# Shaping a helical minibinder against toxin CcdB

The surface that the binder covered on toxin CcdB from Sphingomonadales was a stretch of largely nonpolar strands and loops, with exposed backbone groups and a few acidic side chains along its edge. Every structure and binding outcome described here was computed, not measured.

Target sequence: MARFDYYAMPDGSGFWVDCQTELMEHYATRFVAPLVPSEDAPKPSATPLNPRFEIAGRDYELLTQFAGTIPVSELGRPVGTLESQRYAIINALDFLISGV

Starting binder sequence: SKKEEAKKLFKKYEKAFEELMKKLKKNGKKLSPKFRKIFKEMMELMKKAIENASKKEYEFYIAALKLQHKIIKYLIKLQS

Structure prediction before any mutation:
Amino acid sequence: MARFDYYAMPDGSGFWVDCQTELMEHYATRFVAPLVPSEDAPKPSATPLNPRFEIAGRDYELLTQFAGTIPVSELGRPVGTLESQRYAIINALDFLISGV
Amino acid sequence: SKKEEAKKLFKKYEKAFEELMKKLKKNGKKLSPKFRKIFKEMMELMKKAIENASKKEYEFYIAALKLQHKIIKYLIKLQS
Repeated sequence: MARFDYYAMPDGSGFWVDCQTELMEHYATRFVAPLVPSEDAPKPSATPLNPRFEIAGRDYELLTQFAGTIPVSELGRPVGTLESQRYAIINALDFLISGV
Repeated sequence: SKKEEAKKLFKKYEKAFEELMKKLKKNGKKLSPKFRKIFKEMMELMKKAIENASKKEYEFYIAALKLQHKIIKYLIKLQS
């Protein structure tokens, strides 16, 4: 598992995105953010807090303000990665820490 | 203990989240049923994480909960 990998939620509602630093790779828990279809995200969205990503032709929105720590055992295998988009996610996390 | 501190902070976060939901309803704004379901699942998983974390991880868990609590309080303030 690597930072910015994403995992399907059990009911297919969206994904958990791994936001945890690689320095904590061996921890039993991961800090994740929900990645949900844009139509299901709370309105209004805030840039740069809620970046959007296209996955398999669908628009998703990262709900950075609702990130939380969950057990690794609940993640399963990653479906894909947002590594190529990491700076959008890092900017959202930085905005969250600085903006509040 | 760090575990007990994390449990205390999680309960504060739960209470703050419930307050946010009340304020959104009062202002005529609601999260969709699907989004509420996602949050309910997140809360259950966060609760499980407290029981599964190693001693080193509680420092990060506590820091994350403090941040999450600050964020929810800010979101509540925006609804005022």

The 80-residue binder had three helices. Helix 2 lay across target W16, P34 and I70, helix 3 ran past target Y27, F31 and L96, and all three touched target F66. Mutations always refer to the binder, and each variant was built on, and compared with, the best design so far.

## 1. K34V + M42A + Y61G

K34V + M42A + Y61G ranked far worse than the starting design. Binder K34 had formed a salt bridge with target D40, M42 had rested against target W16, P34 and G68, and Y61 had touched target T69. The variant could not be placed reliably on the target. Losing a charge pair and two large side chains probably cost too much, though their shares could not be separated.

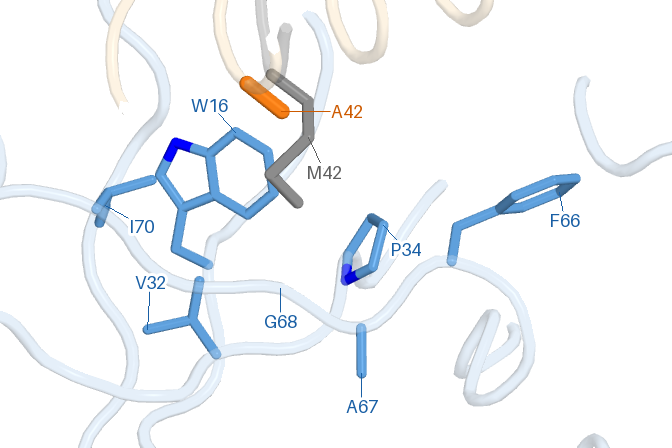
M42A near target W16, P34 and G68, with the old side chain in gray, the new one in orange and target residues in blue. Each close-up shows one of several predicted models, with close polar atoms joined by dashes; some don't hold up in repeat predictions, and the text doesn't count them.

## 2. F39Y + A64F

F39Y + A64F was a poorer predicted binder, with an uncertain binding position. In helix 2, F39 had only grazed target F66, while A64 in helix 3 had sat against target F31. A rigid ring may have crowded the space beside F31, but the added hydroxyl at position 39 could also have contributed.

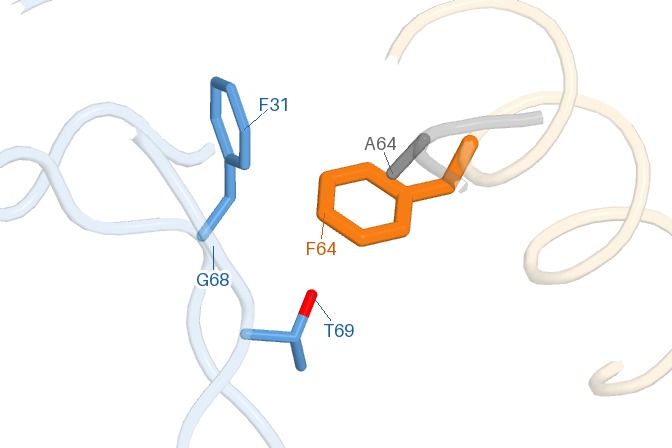
A64F beside target F31, G68 and T69.

## 3. K3Q + I38V + M46H + Q68E

K3Q + I38V + M46H + Q68E was predicted to bind far more weakly, and no dependable complex emerged. Binder K3 had made no lasting contact, I38 had touched target M9, S13 and V36, and M46 had met target G68. Binder Q68 had hydrogen-bonded to the backbone of target A67. Glutamate lacks glutamine's hydrogen-bond donor and is costly to bury, making Q68E one plausible cause.

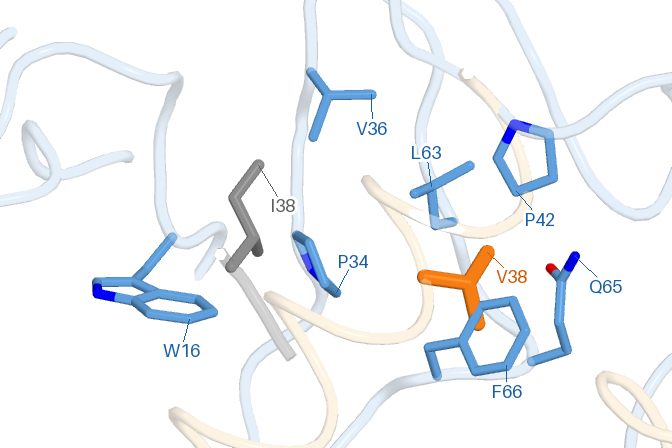
I38V near target W16, P34 and V36, with the variant laid onto the earlier design's pose.

## 4. M42F + Q68L

With M42F + Q68L, the design ranked far worse and lacked a well-defined pose. Phenylalanine may have been too bulky for the site that methionine had occupied between target W16, P34 and G68. Leucine, meanwhile, could not reproduce the hydrogen bond from binder Q68 to the target backbone. The starting design remained the best so far.

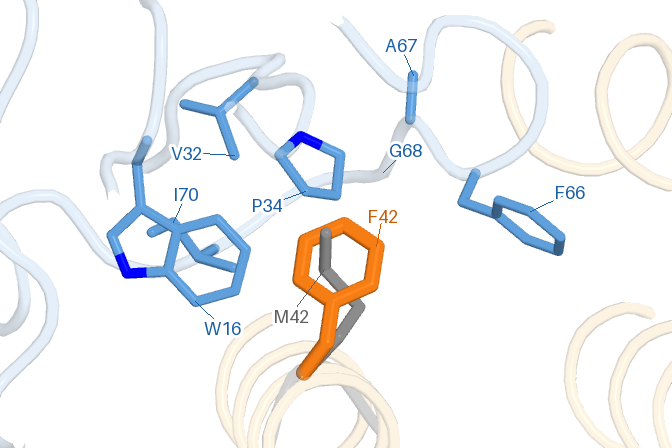
M42F among target W16, P34 and G68.

## 5. K29Y + F60H + A64M

K29Y + F60H + A64M was a better predicted binder and became the best design so far. Loop residue K29 had lacked a regular partner, whereas tyrosine lay against target K43 and P44. In helix 3, H60 kept phenylalanine's contacts with target M24 and Y27, and M64 still met target F31, although binder I71 lost target Q65. The new loop contact and methionine's longer, flexible side chain were both plausible sources of the gain.

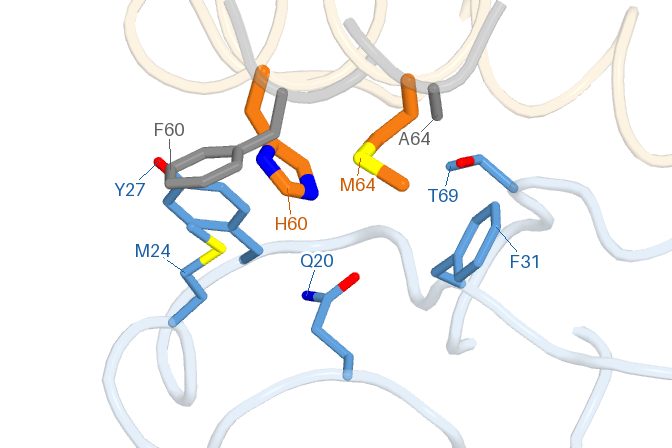
F60H and A64M near target M24, Y27 and F31.

## 6. L31W + M64F

L31W + M64F was predicted to diminish binding and was set aside. Loop residue L31 had brushed target P42, while tryptophan reached both P42 and F66. Binder F64 still touched target F31, and H60 gained a hydrogen bond to target Y27. These contacts did not explain the decline, but phenylalanine at position 64 had now appeared in two poorer variants, suggesting an awkward fit.

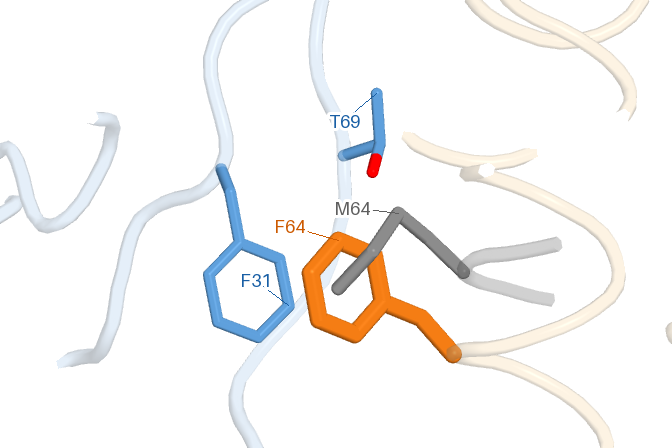
M64F beside target F31 and T69.

## 7. L45Q + I72D

L45Q + I72D was a much poorer predicted binder whose placement was unresolved. Binder L45 had covered target W16, I70 and E74, and I72 had leaned on target F66. Both mutations put polar groups against largely nonpolar surface, where they would probably shed water without finding replacement partners.

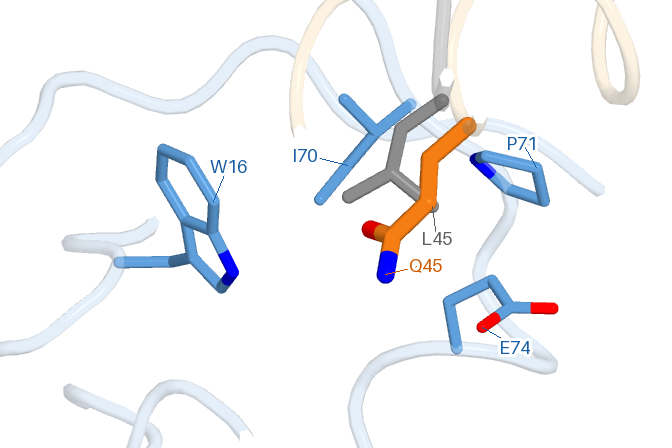
L45Q near target W16, I70 and E74, with the variant laid onto the earlier design's pose.

## 8. F17L + A49T

F17L + A49T ranked about the same and was not kept. In helix 1, leucine preserved the contact with target F66. In helix 2, A49 had touched target T69, I70 and P71, whereas threonine met target T29 and hydrogen-bonded to the T69 backbone. Binder E57 lost its hydrogen bonds to target T29, so gains and losses may have cancelled.

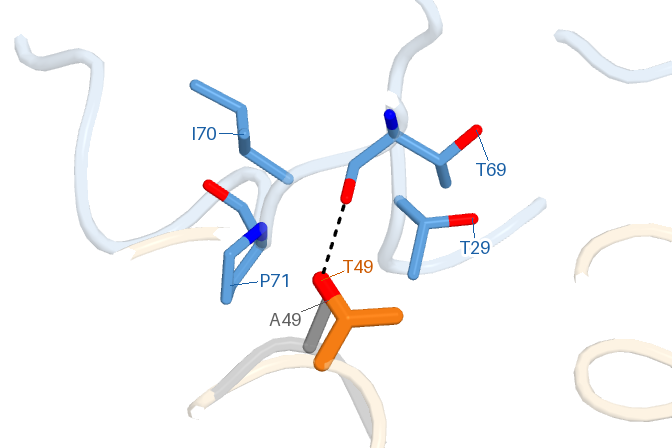
A49T among target T29, T69, I70 and P71.

## 9. L45M + M64E

L45M + M64E was predicted to bind much more weakly, leaving no credible arrangement of the two proteins. Methionine kept position 45 nonpolar but changed the shape offered to target W16 and I70. Glutamate at position 64 put a charge where methionine had met the ring of target F31. That seemed the harsher change, although neither was tested alone.

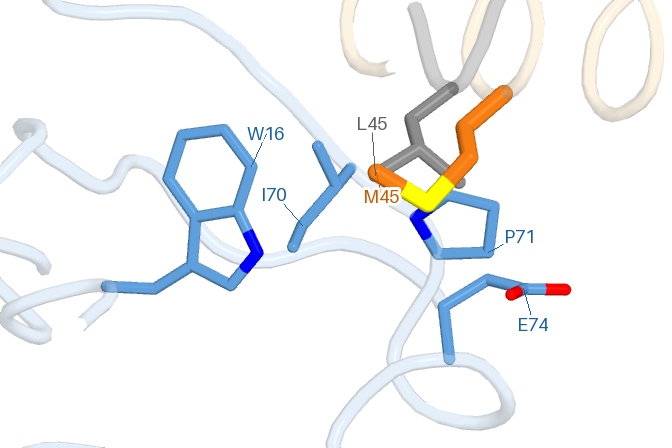
L45M near target W16, I70 and E74.

## 10. F35V + A49T + I72F

F35V + A49T + I72F left predicted binding essentially unchanged and was not carried forward. Binder F35 had touched target P42, L63 and F66, while the smaller valine met V36 and D40 instead. Binder F72 maintained the contact with target F66. T49 again bonded to the target T69 backbone, and E57 again lost a bond to target T29, which suggested that the two binder residues competed for space.

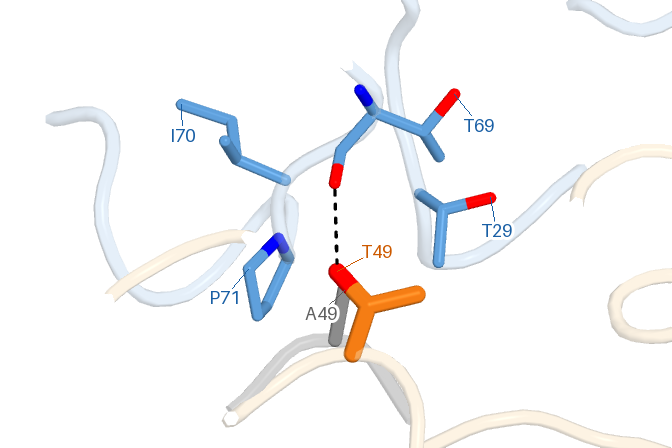
A49T beside target T29, T69 and P71.

## 11. M42G + Y74R

M42G + Y74R ranked far worse, with no trustworthy pose. Glycine removed the side chain that had contacted target W16, P34, A67 and G68, and it also tends to destabilize helices. Arginine replaced a helix 3 tyrosine that had rested on the target's terminal V100. Position 42 was the likelier culprit, given its more extensive contacts.

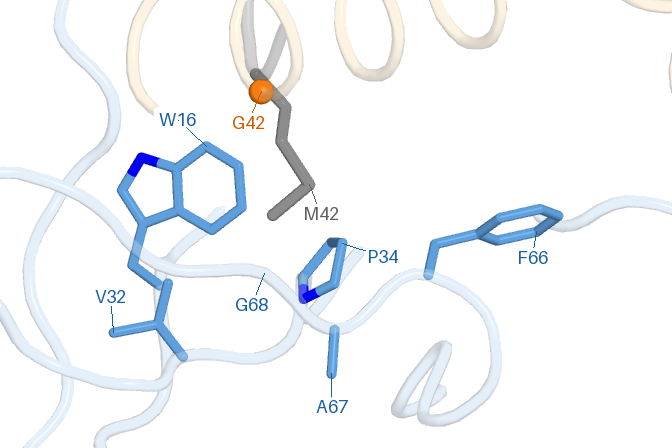
M42G among target W16, P34, A67 and G68.

## 12. S54P + Y74R

S54P + Y74R was predicted to boost binding and became the best design so far. Loop residue S54 had made no persistent contact, but proline met target A28 and may have stiffened the turn. Binder R74 kept the contact with target V100 and added a hydrogen bond to the G99 backbone. Arginine was thus acceptable here, pointing to M42G as the main problem in variant 11.

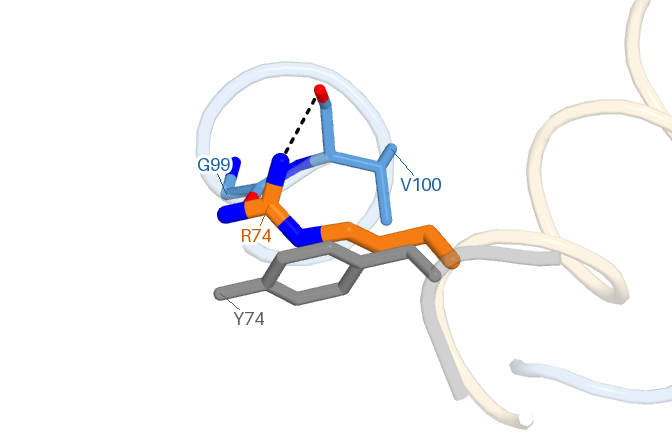
Y74R beside target G99 and V100.

## 13. I38V + M42A + Q68E

I38V + M42A + Q68E was a far poorer predicted binder and could not be positioned with confidence. Two mutations shortened neighboring helix 2 side chains that had covered target W16, possibly leaving a cavity. The third charged binder position 68, whose glutamine had by then lain against target F31 and G68 and bonded to the T69 backbone.

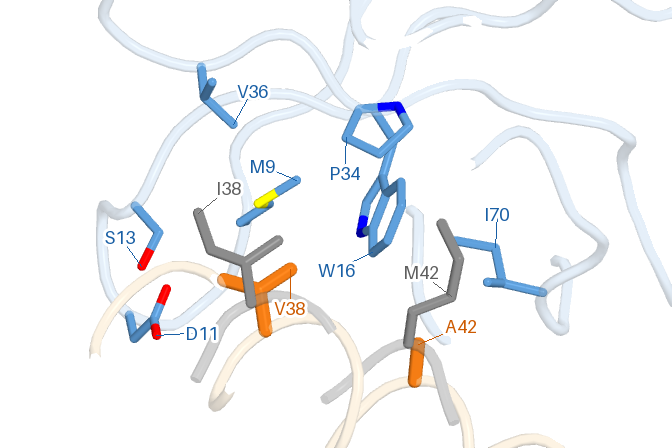
I38V and M42A near target M9, W16, P34 and V36.

## 14. E57Q + Q68N

E57Q + Q68N ranked much worse, conservative as both mutations were. Binder E57 had touched target Y27 and A28 and bonded to the A28 backbone, whereas glutamine bonded to the backbone of target H26. The shorter N68 lost target F31 and G68, and its hydrogen bond moved from the T69 backbone to that of A67. Merely having hydrogen bonds seemed insufficient without the surrounding close fit.

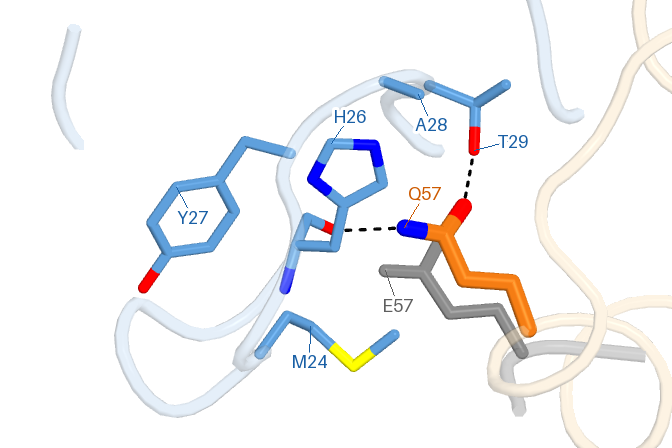
E57Q near target H26, Y27 and A28, with the old binder laid onto the new pose.

## 15. M46Q + I72A

M46Q + I72A was predicted to bind more tightly and became the best design so far. Binder M46 had only skimmed target G68, T69 and I70, while glutamine settled against G68 and hydrogen-bonded to the T69 backbone. An amide probably suited this exposed strand. Alanine at position 72 gave up target F66, suggesting that this contact was dispensable, and binder K34 lost its salt bridge to target D40.

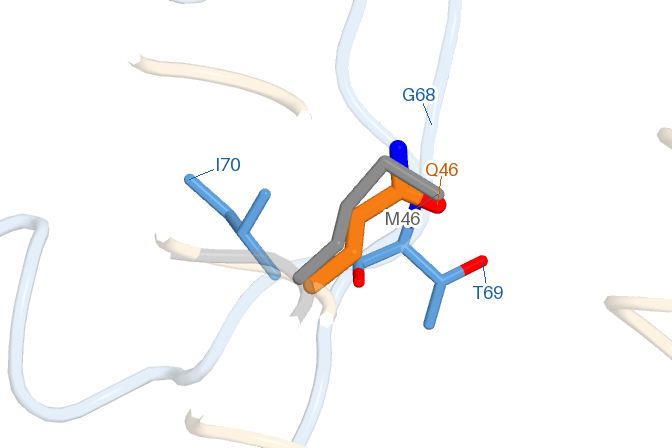
M46Q beside target G68, T69 and I70.

## 16. L24M + K30E + I38V + M42L

L24M + K30E + I38V + M42L ranked better, and all four mutations were carried forward. In helix 1, methionine made firmer contact with target F66 than leucine had. Loop residue E30 retained the backbone hydrogen bond to target K43 and offered it an opposite charge, although no salt bridge appeared. Binder V38 lost target S13 but kept M9, W16, P34 and V36, while L42 lost target P34 but kept W16 and G68. The declines in variants 3 and 13 therefore probably owed more to their other mutations than to I38V.

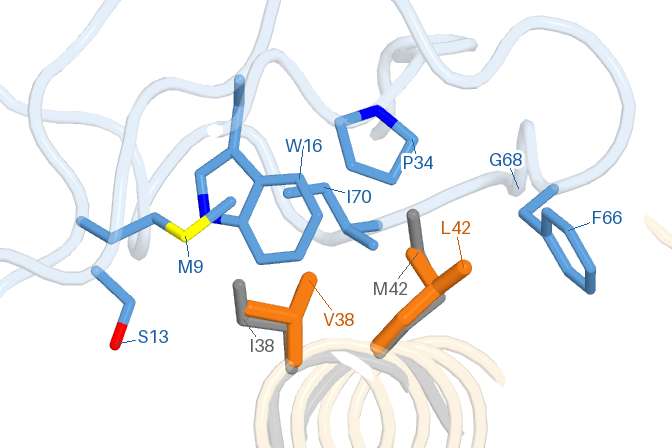
I38V and M42L near target M9, W16, P34 and G68.

## 17. L45E + E57D

L45E + E57D was predicted to bind more weakly and was not kept. Unlike leucine, E45 missed target W16 and brought a negative charge close to target E74, whose salt bridge with binder K48 disappeared. The shorter D57 kept target Y27 and the bond to the A28 backbone but lost close packing with A28. Charge repulsion and reduced packing were both plausible causes.

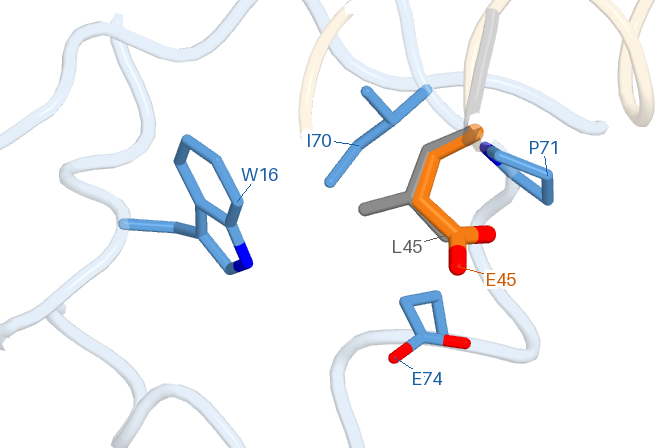
L45E near target W16, I70 and E74.

## What the predictions favor for CcdB

Variant 16 was the best design overall. It ranked far better than the start and had a confidently modelled interface.

Final binder sequence: SKKEEAKKLFKKYEKAFEELMKKMKKNGYELSPKFRKVFKELMELQKKAIENAPKKEYEHYIAMLKLQHKIAKRLIKLQS

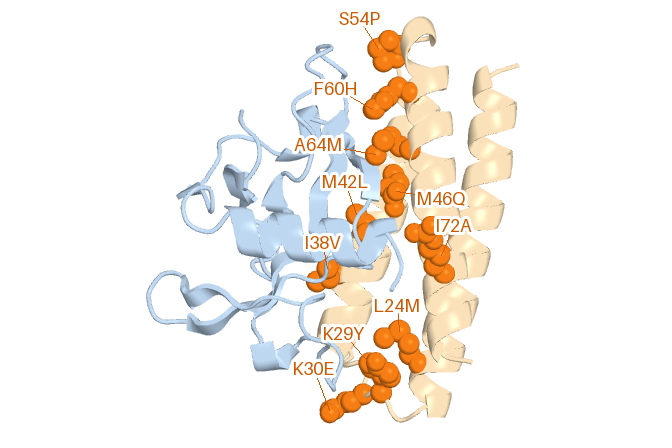
The final complex, with the target in pale blue, the binder in pale orange and side chains that differ from the start as orange spheres.

Because mutations came in groups, the preferences at individual positions remained inferences. The predictions favored a nonpolar ridge on binder helix 2 over target W16: valine or isoleucine at 38, leucine or methionine at 42, and leucine at 45. They also favored methionine at binder position 64 against target F31, and nonpolar side chains at 17, 24 and 35 around target F66.

Along the target's exposed backbone, the favored binder residues were Q46 and Q68 beside T69, and E57 beside A28. At the margins, binder Y29, P54 and R74 accompanied predicted gains, while K37 and K48 paired with target D11 and E74.

The predictions argued against tiny or aromatic side chains at binder position 42, phenylalanine or glutamate at 64, and polar residues at 45, especially an acid beside target E74. Every variant that replaced binder E57 or Q68 also ranked worse, even with closely related side chains.